# One change at a time: a nanobody against acetoin reductase

## The starting design and how it sits

The target is a truncated acetoin reductase from *Streptococcus thermophilus*, perhaps a single domain of it. The binder is a nanobody, numbered straight along its chain rather than by an antibody scheme. Every pose and every effect on binding here is computed, not measured, and may be mistaken.

Target sequence: MSKVAIITGAGQGIGFAIAKRLVEDGFRVGVLDYNAETAEKAVAELSADKAFAVVADVSKQAEVAAAFQKVVDHFGDLNVVVNNAGVAPTKPLDTITEEQFQLTFNINVGGVI

Starting design: QVQLVESGGGVVQTGDSLMLSCTVSGHISSDSVLGWFRQTPRKQREFVAAILVGLDIPIYGNSVKGRFTVSRDNAKNMVYLRMNSLKPEDTAVYFCAVLDDNIILTLRAEGYDYWGQGTQVTVSS

The predicted pose of the binder on its target:
Amino acid sequence: MSKVAIITGAGQGIGFAIAKRLVEDGFRVGVLDYNAETAEKAVAELSADKAFAVVADVSKQAEVAAAFQKVVDHFGDLNVVVNNAGVAPTKPLDTITEEQFQLTFNINVGGVI
Amino acid sequence: QVQLVESGGGVVQTGDSLMLSCTVSGHISSDSVLGWFRQTPRKQREFVAAILVGLDIPIYGNSVKGRFTVSRDNAKNMVYLRMNSLKPEDTAVYFCAVLDDNIILTLRAEGYDYWGQGTQVTVSS
């Protein structure tokens, strides 16, 4: 059963790398980004059937809530939220080490290097 | 141990509003999900709404989106479900549930750790 993740700030940078790795591991992903063009390009690079672009300003919780709902409506599930871009964080992901990320999502990377 | 107690159910008319409350006792992490599910006698539990505790972000099922609102009161450790424009199809036992896990949200009842006993909502024509 394919898990669904939303990644905030996933159109570029470390957020895109997270989304790409999750797709490679069999996830379906919501690519949340402020910029629509950036999000759509990221989805095209990942896989149109495993990725879905949503646009929101992460400083505006109503926009984030609507974007999350669109991902739920699209994939019919939601299992993981990666708060990379800092939506009112309970545990900011910009303080998580690469090793903690890999352990949390059971992704085989990091320790190989 | 987490305990959940729902309240606020009852019999109402089509078009009415009703607010359900769920008191959450015990410790839950800020990475938890508080969910509302409902069940009719012949069906599995249907996802109604949830709120991601630490992010304070609500999520709604398609059948209730635009009519129902989920919210919480952090100080009182309570979650609410305000139900507007009620229809006979909303008649069900409503359950509050908690998923106490790191940054995971699920719309599937099987994924939730703790459940209340439920409160009946009946919407008359």

The nanobody lies across a target surface with a greasy helical patch (Val64, Ala65, Phe68, Val72) bordered by polar and charged residues (Gln69, Asp73, Asp77, Asn79). From the binder's CDR2, Ile57 rests against Val64, Ala65 and Phe68, and Ile59 against Phe68 and Val72. In its framework, the backbone of Tyr60 hydrogen-bonds to Gln69, while Lys65 touches Gln69 and forms a salt bridge with Asp73. From CDR3, Ile104 meets Asn79, Leu105 covers Leu78 and pairs backbone to backbone with Asn79, Leu107 sits on Val72 and Asp77, and Arg108 forms a salt bridge with Asp77.

Each design below is compared with the parent sequence, meaning the best design so far. Try answering each question before reading on.

## L107K

Does L107K, in CDR3, favour or disfavour binding to the target?

It is predicted to disfavour binding, so the parent sequence stays as it was. Leu107 of the binder rests on the target's Val72 and Asp77. With lysine, the model finds no placement it can trust, so there are no new contacts to read. Asp77 might seem to invite a positive charge, but a likely reason for the loss is that a charged chain is a poor substitute for a greasy one beside Val72.

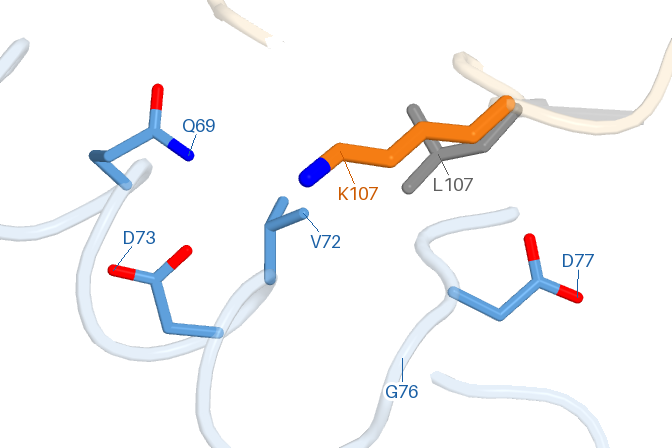
L107K laid onto the earlier pose, with the old side chain in gray, the new one in orange and target residues Val72, Asp73 and Asp77 among those in blue. Dashes in these pictures mark polar contacts in a single prediction; the text counts only contacts that most of the models share.

## I59V

Does I59V, in CDR2, strengthen or weaken the complex with the target?

The prediction is that it weakens it, and the change is not kept. In the parent sequence, Ile59 lies against the target's Phe68 and Val72. The valine version has no reliable pose. Valine is just as greasy but slightly smaller, so it may fill the space beside Phe68 less well.

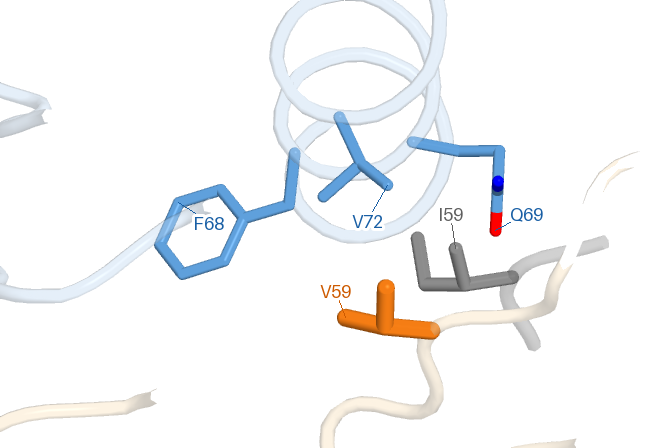
I59V beside target residues Phe68, Gln69 and Val72.

## I103V

Sort I103V, in CDR3, into one of three bins: stronger binder, weaker binder, or no change.

Weaker binder, by prediction; the parent sequence carries on. Ile103 makes only slight contact with the target's Asn79 and Phe105, and the valine version cannot be placed with confidence. So small a trim at so light a contact does not obviously account for the loss, and the contacts leave it unexplained.

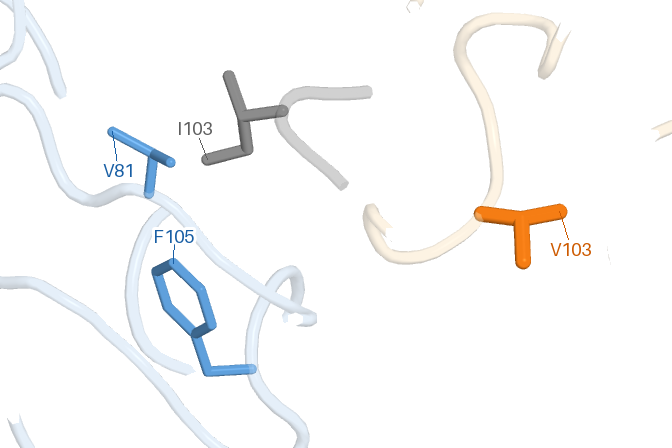
I103V laid onto the earlier pose, near target residues Val81 and Phe105.

## L105I

Would L105I, in CDR3, be a gain or a loss for binding to the target?

Neither one, according to the prediction, and the parent sequence is unchanged. Yet the pose moves. Leu105 covered the target's Leu78 and paired with the backbone of Asn79; Ile105 covers Val81 and pairs with its backbone instead. Elsewhere in the binder, Asn62 reaches Val72, and the backbones of Asn102 and Ile103 bond to Asn83. Against that, Ile59 leaves Val72, Tyr60 loses its bond to Gln69, and Ile104 leaves Asn79. One greasy side chain replaces another of equal size, and the gains and losses may roughly cancel.

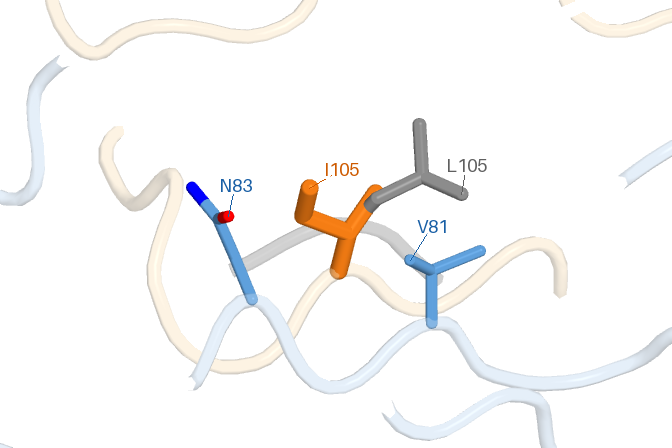
L105I with the old binder laid onto the new pose, near target residues Val81 and Asn83.

## L105S

Relative to the parent sequence, would L105S be expected to raise or lower binding to the target?

Raise it, most likely, and by a large margin; this design becomes the new parent sequence. The contacts alone would not suggest it. Ser105 only grazes the target's Leu78 and Asn79, where leucine had a firm hold and a backbone pairing. The pose shifts, and the binder's Leu55 now reaches Val81. Perhaps a small polar side chain suits this partly polar spot better than a bulky greasy one, which would also fit the lack of benefit from isoleucine.

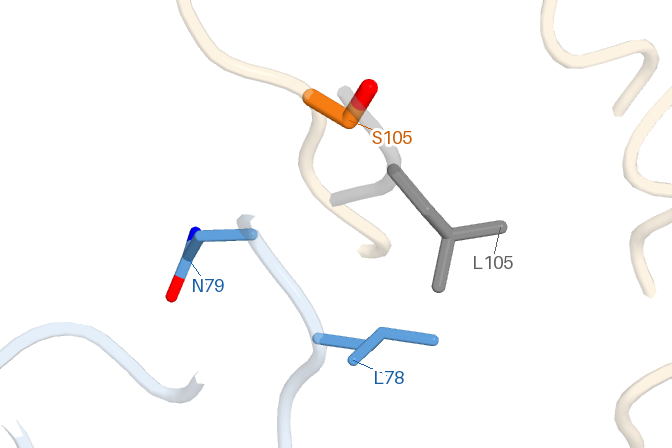
L105S with the old binder laid onto the new pose, beside target residues Leu78 and Asn79.

## L107V

Rate L107V as a modification to the nanobody's binding.

Neutral, most likely, so the parent sequence keeps its leucine. Val107 gives up the contact with the target's Val72 but stays on Asp77, where its backbone also forms a hydrogen bond. Elsewhere in the binder, Asp56 gains contact with Thr90, and the backbone of Ile104 bonds to Asn79. Valine is smaller but still greasy, which may be why it is tolerated where lysine was not.

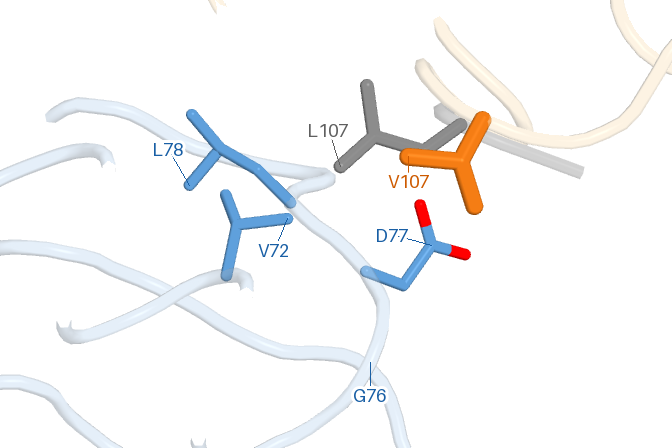
L107V near target residues Val72, Gly76, Asp77 and Leu78.

## L52V

Comment on whether L52V, in CDR2, favours or disfavours binding to the target.

It is expected to disfavour binding strongly, and the parent sequence stands. Leu52 sits against the target's Phe68, at the greasy heart of the site. Once it is valine, the model offers no dependable pose. The smaller side chain may leave the space beside Phe68 underfilled.

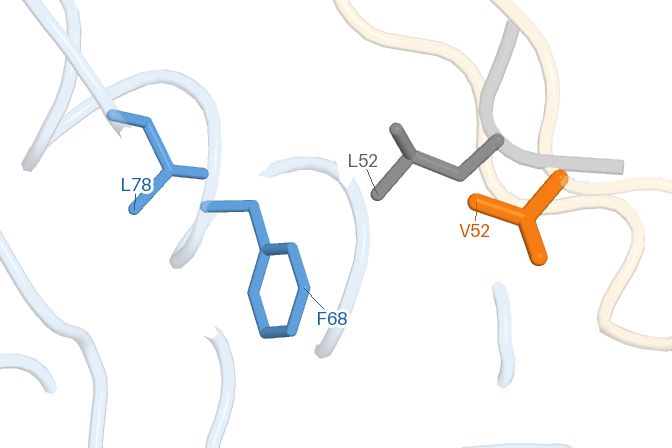
L52V near target residues Phe68 and Leu78.

## L52F

Does L52F strengthen or weaken the complex with the target?

It weakens it considerably, by prediction, and is left behind. On paper it looks attractive: Phe52 keeps the contact with the target's Phe68 and adds Leu78 and Val81. More contact does not bring stronger predicted binding here. The contacts don't say why, though a large aromatic ring may be too big for a place that leucine fits. With valine also faring badly, size seems to matter in both directions.

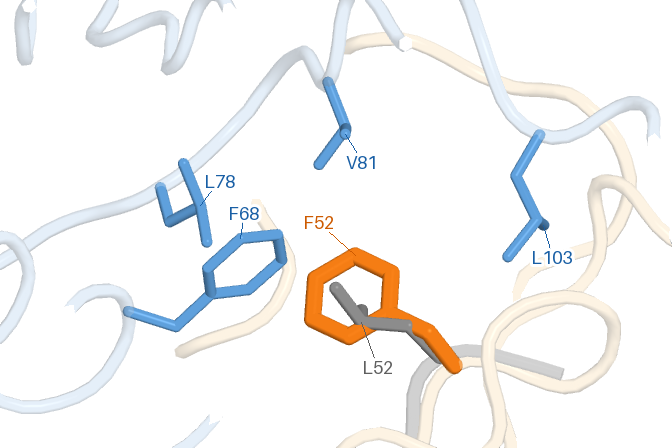
L52F with the old binder laid onto the new pose, near target residues Phe68, Leu78, Val81 and Leu103.

## L107Y

Is L107Y a stronger binder, a weaker binder, or no change?

A much weaker binder, the model predicts, so Leu107 remains. Tyr107 leaves the target's Val72 and Asp77 for Lys3 and Asn79, and the pose shifts with it. Other binder residues lose their hold: Leu55 on Val81, Ile59 on Phe68, and Arg108 its salt bridge with Asp77. Tyrosine's bulk probably cannot be housed where leucine sat.

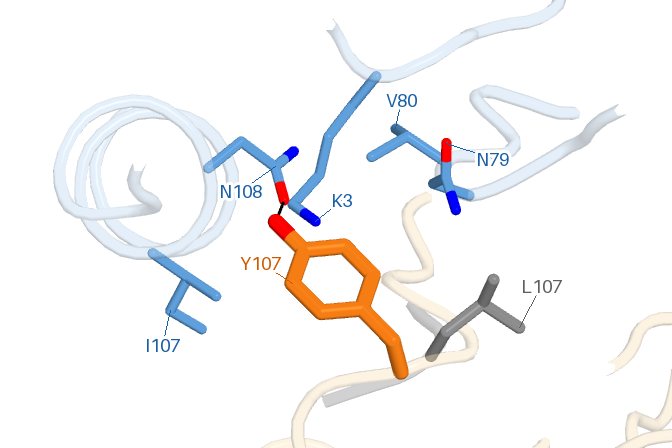
L107Y with the old binder laid onto the new pose, near target residues Lys3, Asn79, Val80, Ile107 and Asn108.

## G54A

Would G54A, in CDR2, be a gain or a loss for binding to the target?

A gain, according to the prediction, and the change is carried forward in a new parent sequence. Neither glycine nor alanine at 54 has a steady contact with the target. The pose shifts, and the listed differences are losses: the binder's Leu55 leaves Val81 and Ile59 leaves Phe68. The contacts therefore do not explain the improvement. An effect on the shape of the loop is possible, since alanine is less flexible than glycine, but that is a guess.

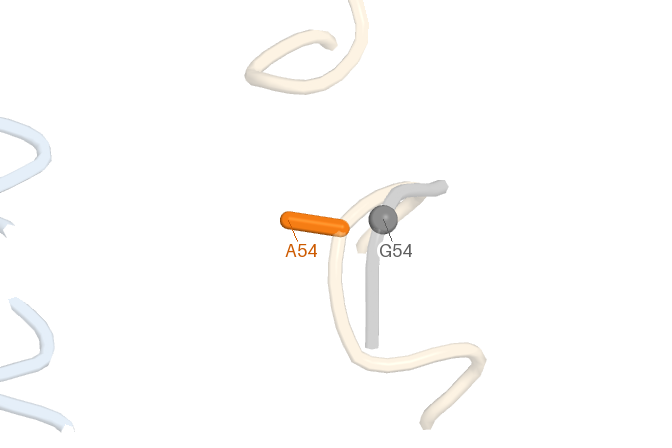
G54A, with no target residue close enough to be drawn.

## L55F

Relative to the parent sequence, would L55F be expected to raise or lower binding to the target?

Lower it, most likely, so Leu55 is kept. In the parent sequence this CDR2 leucine rests on the target's Phe68. Phe55 swings to Val81, Asn83 and Val87, its backbone bonds to Gln61, and the pose shifts. The binder's Ile59 even regains Phe68. The longer contact list does not account for the drop, though the bulkier ring may force a less favourable arrangement.

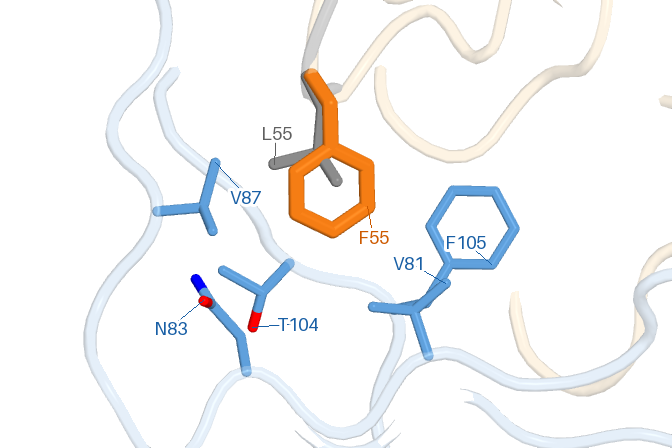
L55F with the old binder laid onto the new pose, near target residues Val81, Asn83, Val87, Thr104 and Phe105.

## L52V, with Ala54 in place

How does L52V rate as a modification now that the parent sequence carries Ala54?

Harmful, most likely, and again by a large margin; Leu52 stays. As before, leucine sits on the target's Phe68 and the valine version yields no trustworthy pose. The alanine two positions along does not rescue it. The same inference holds: valine is probably too small to fill this space.

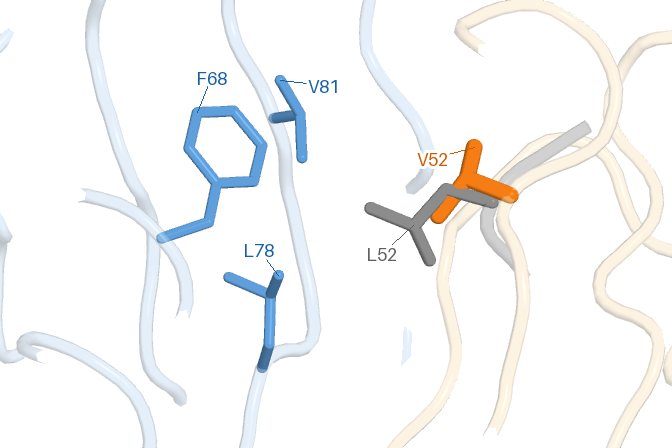
L52V laid onto the earlier pose, near target residues Phe68, Leu78 and Val81.

## I104G

Does I104G, in CDR3, favour or disfavour binding to the target?

It is predicted to favour binding, and it joins the parent sequence. Ile104 had only a faint contact with the target's Val112, and Gly104 just brushes Leu78 and Asn79. Its neighbours change more. The binder's Ile59 returns to Phe68, Ser105 hydrogen-bonds to Asp77, and the backbone of Thr106 bonds to Asp77 as well. In exchange, the backbone of Ser105 lets go of Asn79 and the side chain of Thr106 lets go of Asp77. Removing a bulky greasy group that had little to hold may give the loop room to settle.

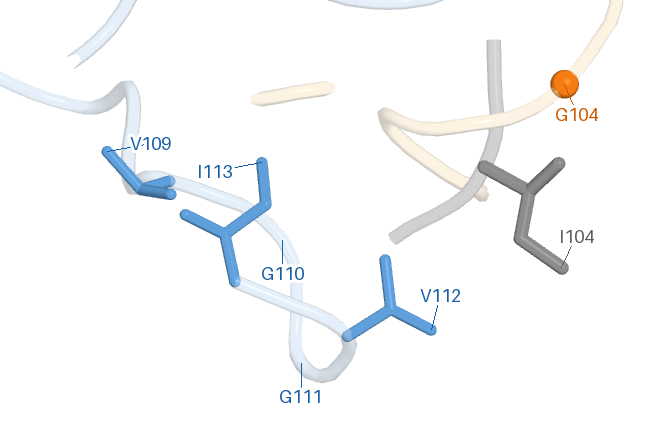
I104G near target residues Val109, Gly110, Gly111, Val112 and Ile113.

## L107V, with Gly104 in place

Does L107V strengthen or weaken the complex on this newer parent sequence?

It does neither, by prediction, and leucine is retained. Leu107 touches the target's Val72 and Asp77 and bonds to Asp77 through its backbone; Val107 keeps only the contact with Asp77. The binder's Arg72 gains a backbone bond to Lys91, and Ile103 reaches Asn108. As in the earlier test, a smaller greasy side chain seems acceptable here.

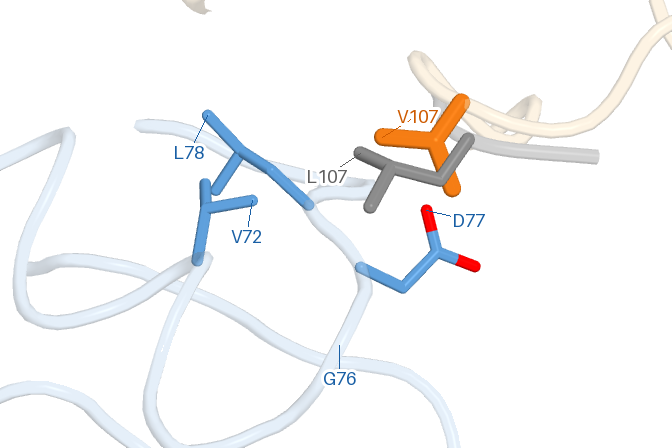
L107V near target residues Val72, Gly76, Asp77 and Leu78.

## A54T

Into which bin does A54T fall: stronger binder, weaker binder, or no change?

No change is predicted, so alanine stays. Ala54 has a slight touch on the target's Pro89, and Thr54 has no steady contact. With so little at stake on either side, a larger and more polar side chain may simply have nothing to work with.

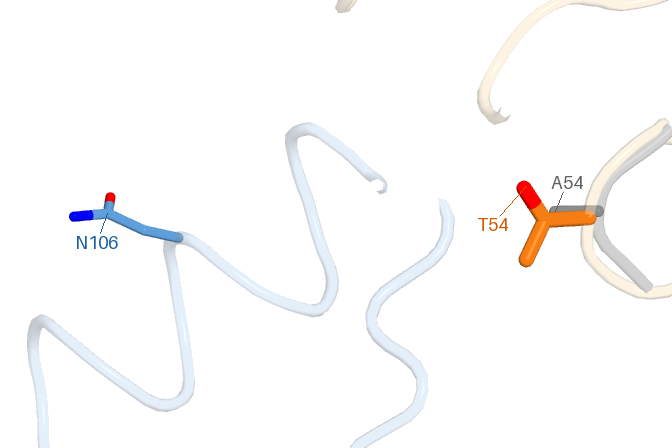
A54T near target residue Asn106.

## D31N

Would D31N, in CDR1, be a gain or a loss for binding to the target?

Neither one, the model suggests, and the parent sequence is unaltered. Asp31 lies against the target's Asn106, while Asn31 merely skims Ile107. The change removes a negative charge but barely alters size. Since aspartate had no salt bridge to lose, the small effect is reasonable.

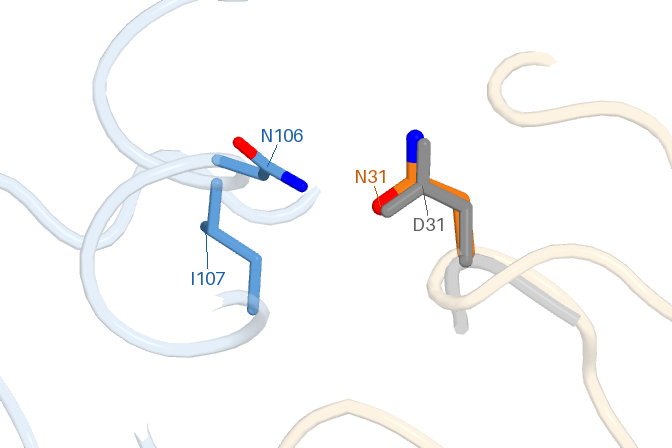
D31N near target residues Asn106 and Ile107.

## D56T

Would D56T, in CDR2, be expected to raise or lower binding relative to the parent sequence?

Neither; it would likely leave binding unchanged, and aspartate is kept. Asp56 hydrogen-bonds to the target's Thr90, and its backbone bonds to Gln61. Thr56 keeps the backbone bond and touches Thr90 without the hydrogen bond. The retained bond to Gln61 may be why so little changes.

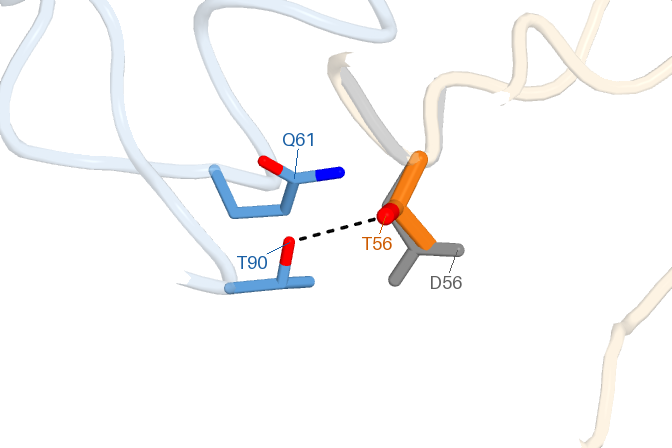
D56T with the old binder laid onto the new pose, near target residues Gln61 and Thr90.

## S30K

Rate S30K, in CDR1, as a modification to the nanobody's binding.

Neutral, most likely, so the parent sequence keeps its serine. Ser30 has no steady contact with the target, whereas Lys30 lies against Glu99 and forms a salt bridge with it. Opposite charges attract, yet no benefit is predicted. Perhaps the cost of drawing both charges out of water offsets the new bond.

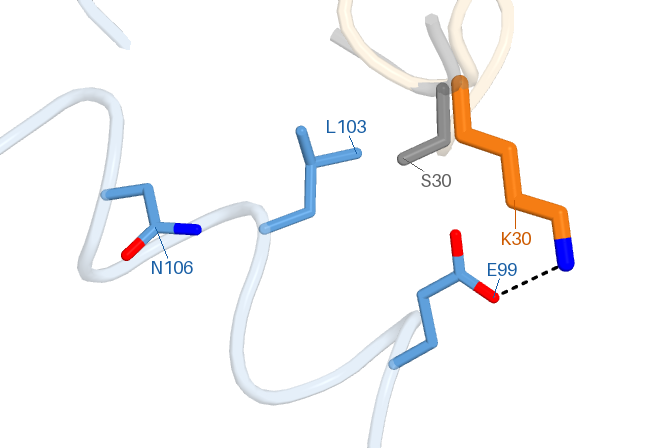
S30K near target residues Glu99, Leu103 and Asn106.

## The best design

The overall best is the starting design with L105S + G54A + I104G, predicted to bind far more strongly than the start.

Final design: QVQLVESGGGVVQTGDSLMLSCTVSGHISSDSVLGWFRQTPRKQREFVAAILVALDIPIYGNSVKGRFTVSRDNAKNMVYLRMNSLKPEDTAVYFCAVLDDNIGSTLRAEGYDYWGQGTQVTVSS

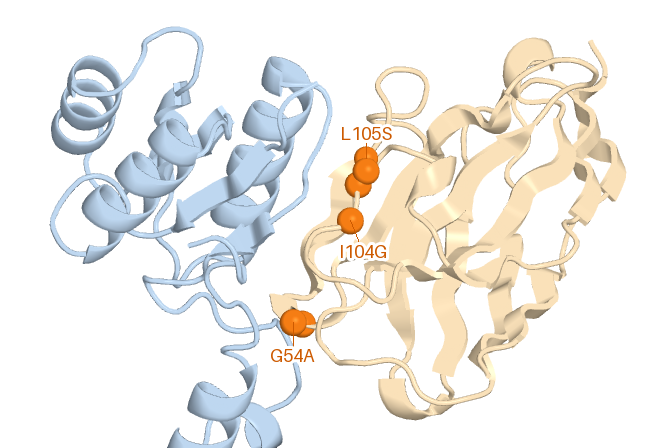
The whole final complex, with the target in pale blue, the binder in pale orange and the side chains that differ from the start as orange spheres.

## What this target wants from a binder

The predictions favour greasy CDR2 side chains of the right size over the target's helical patch. Leu52, Leu55, Ile57 and Ile59 all meet Phe68 in the final model. Leucine at 52 looks the most demanding: both valine and phenylalanine are predicted to cost a great deal. Phenylalanine at 55 and valine at 59 are also predicted to hurt, while position 57 was never varied.

At 107, beside Val72 and Asp77, a medium-sized greasy side chain is favoured. Leucine and valine come out about equal, while lysine and especially tyrosine do worse. Keep isoleucine at 103 too, although its contacts do not show why valine is worse.

Elsewhere in CDR3, less bulk is favoured. Serine at 105 is predicted to be much better than leucine or isoleucine, and glycine at 104 better than isoleucine. In the final model, Ser105 and Thr106 hydrogen-bond to Asp77, and Thr106 also bonds to Leu78. Alanine at 54 is preferred to glycine, with threonine no better, for reasons the contacts do not reveal.

The polar rim offers further anchors: Lys65 to Asp73, and the backbones of Tyr60 to Gln69 and Asp56 to Gln61. The first two were never tested by a change. Around the edge, at 30, 31 and 56, the substitutions tried make little predicted difference, even when one adds a salt bridge.

What to avoid, then, is oversized aromatics at 52, 55 and 107, undersized valine at 52 and 59, and the assumption that more contacts must mean a stronger predicted binder.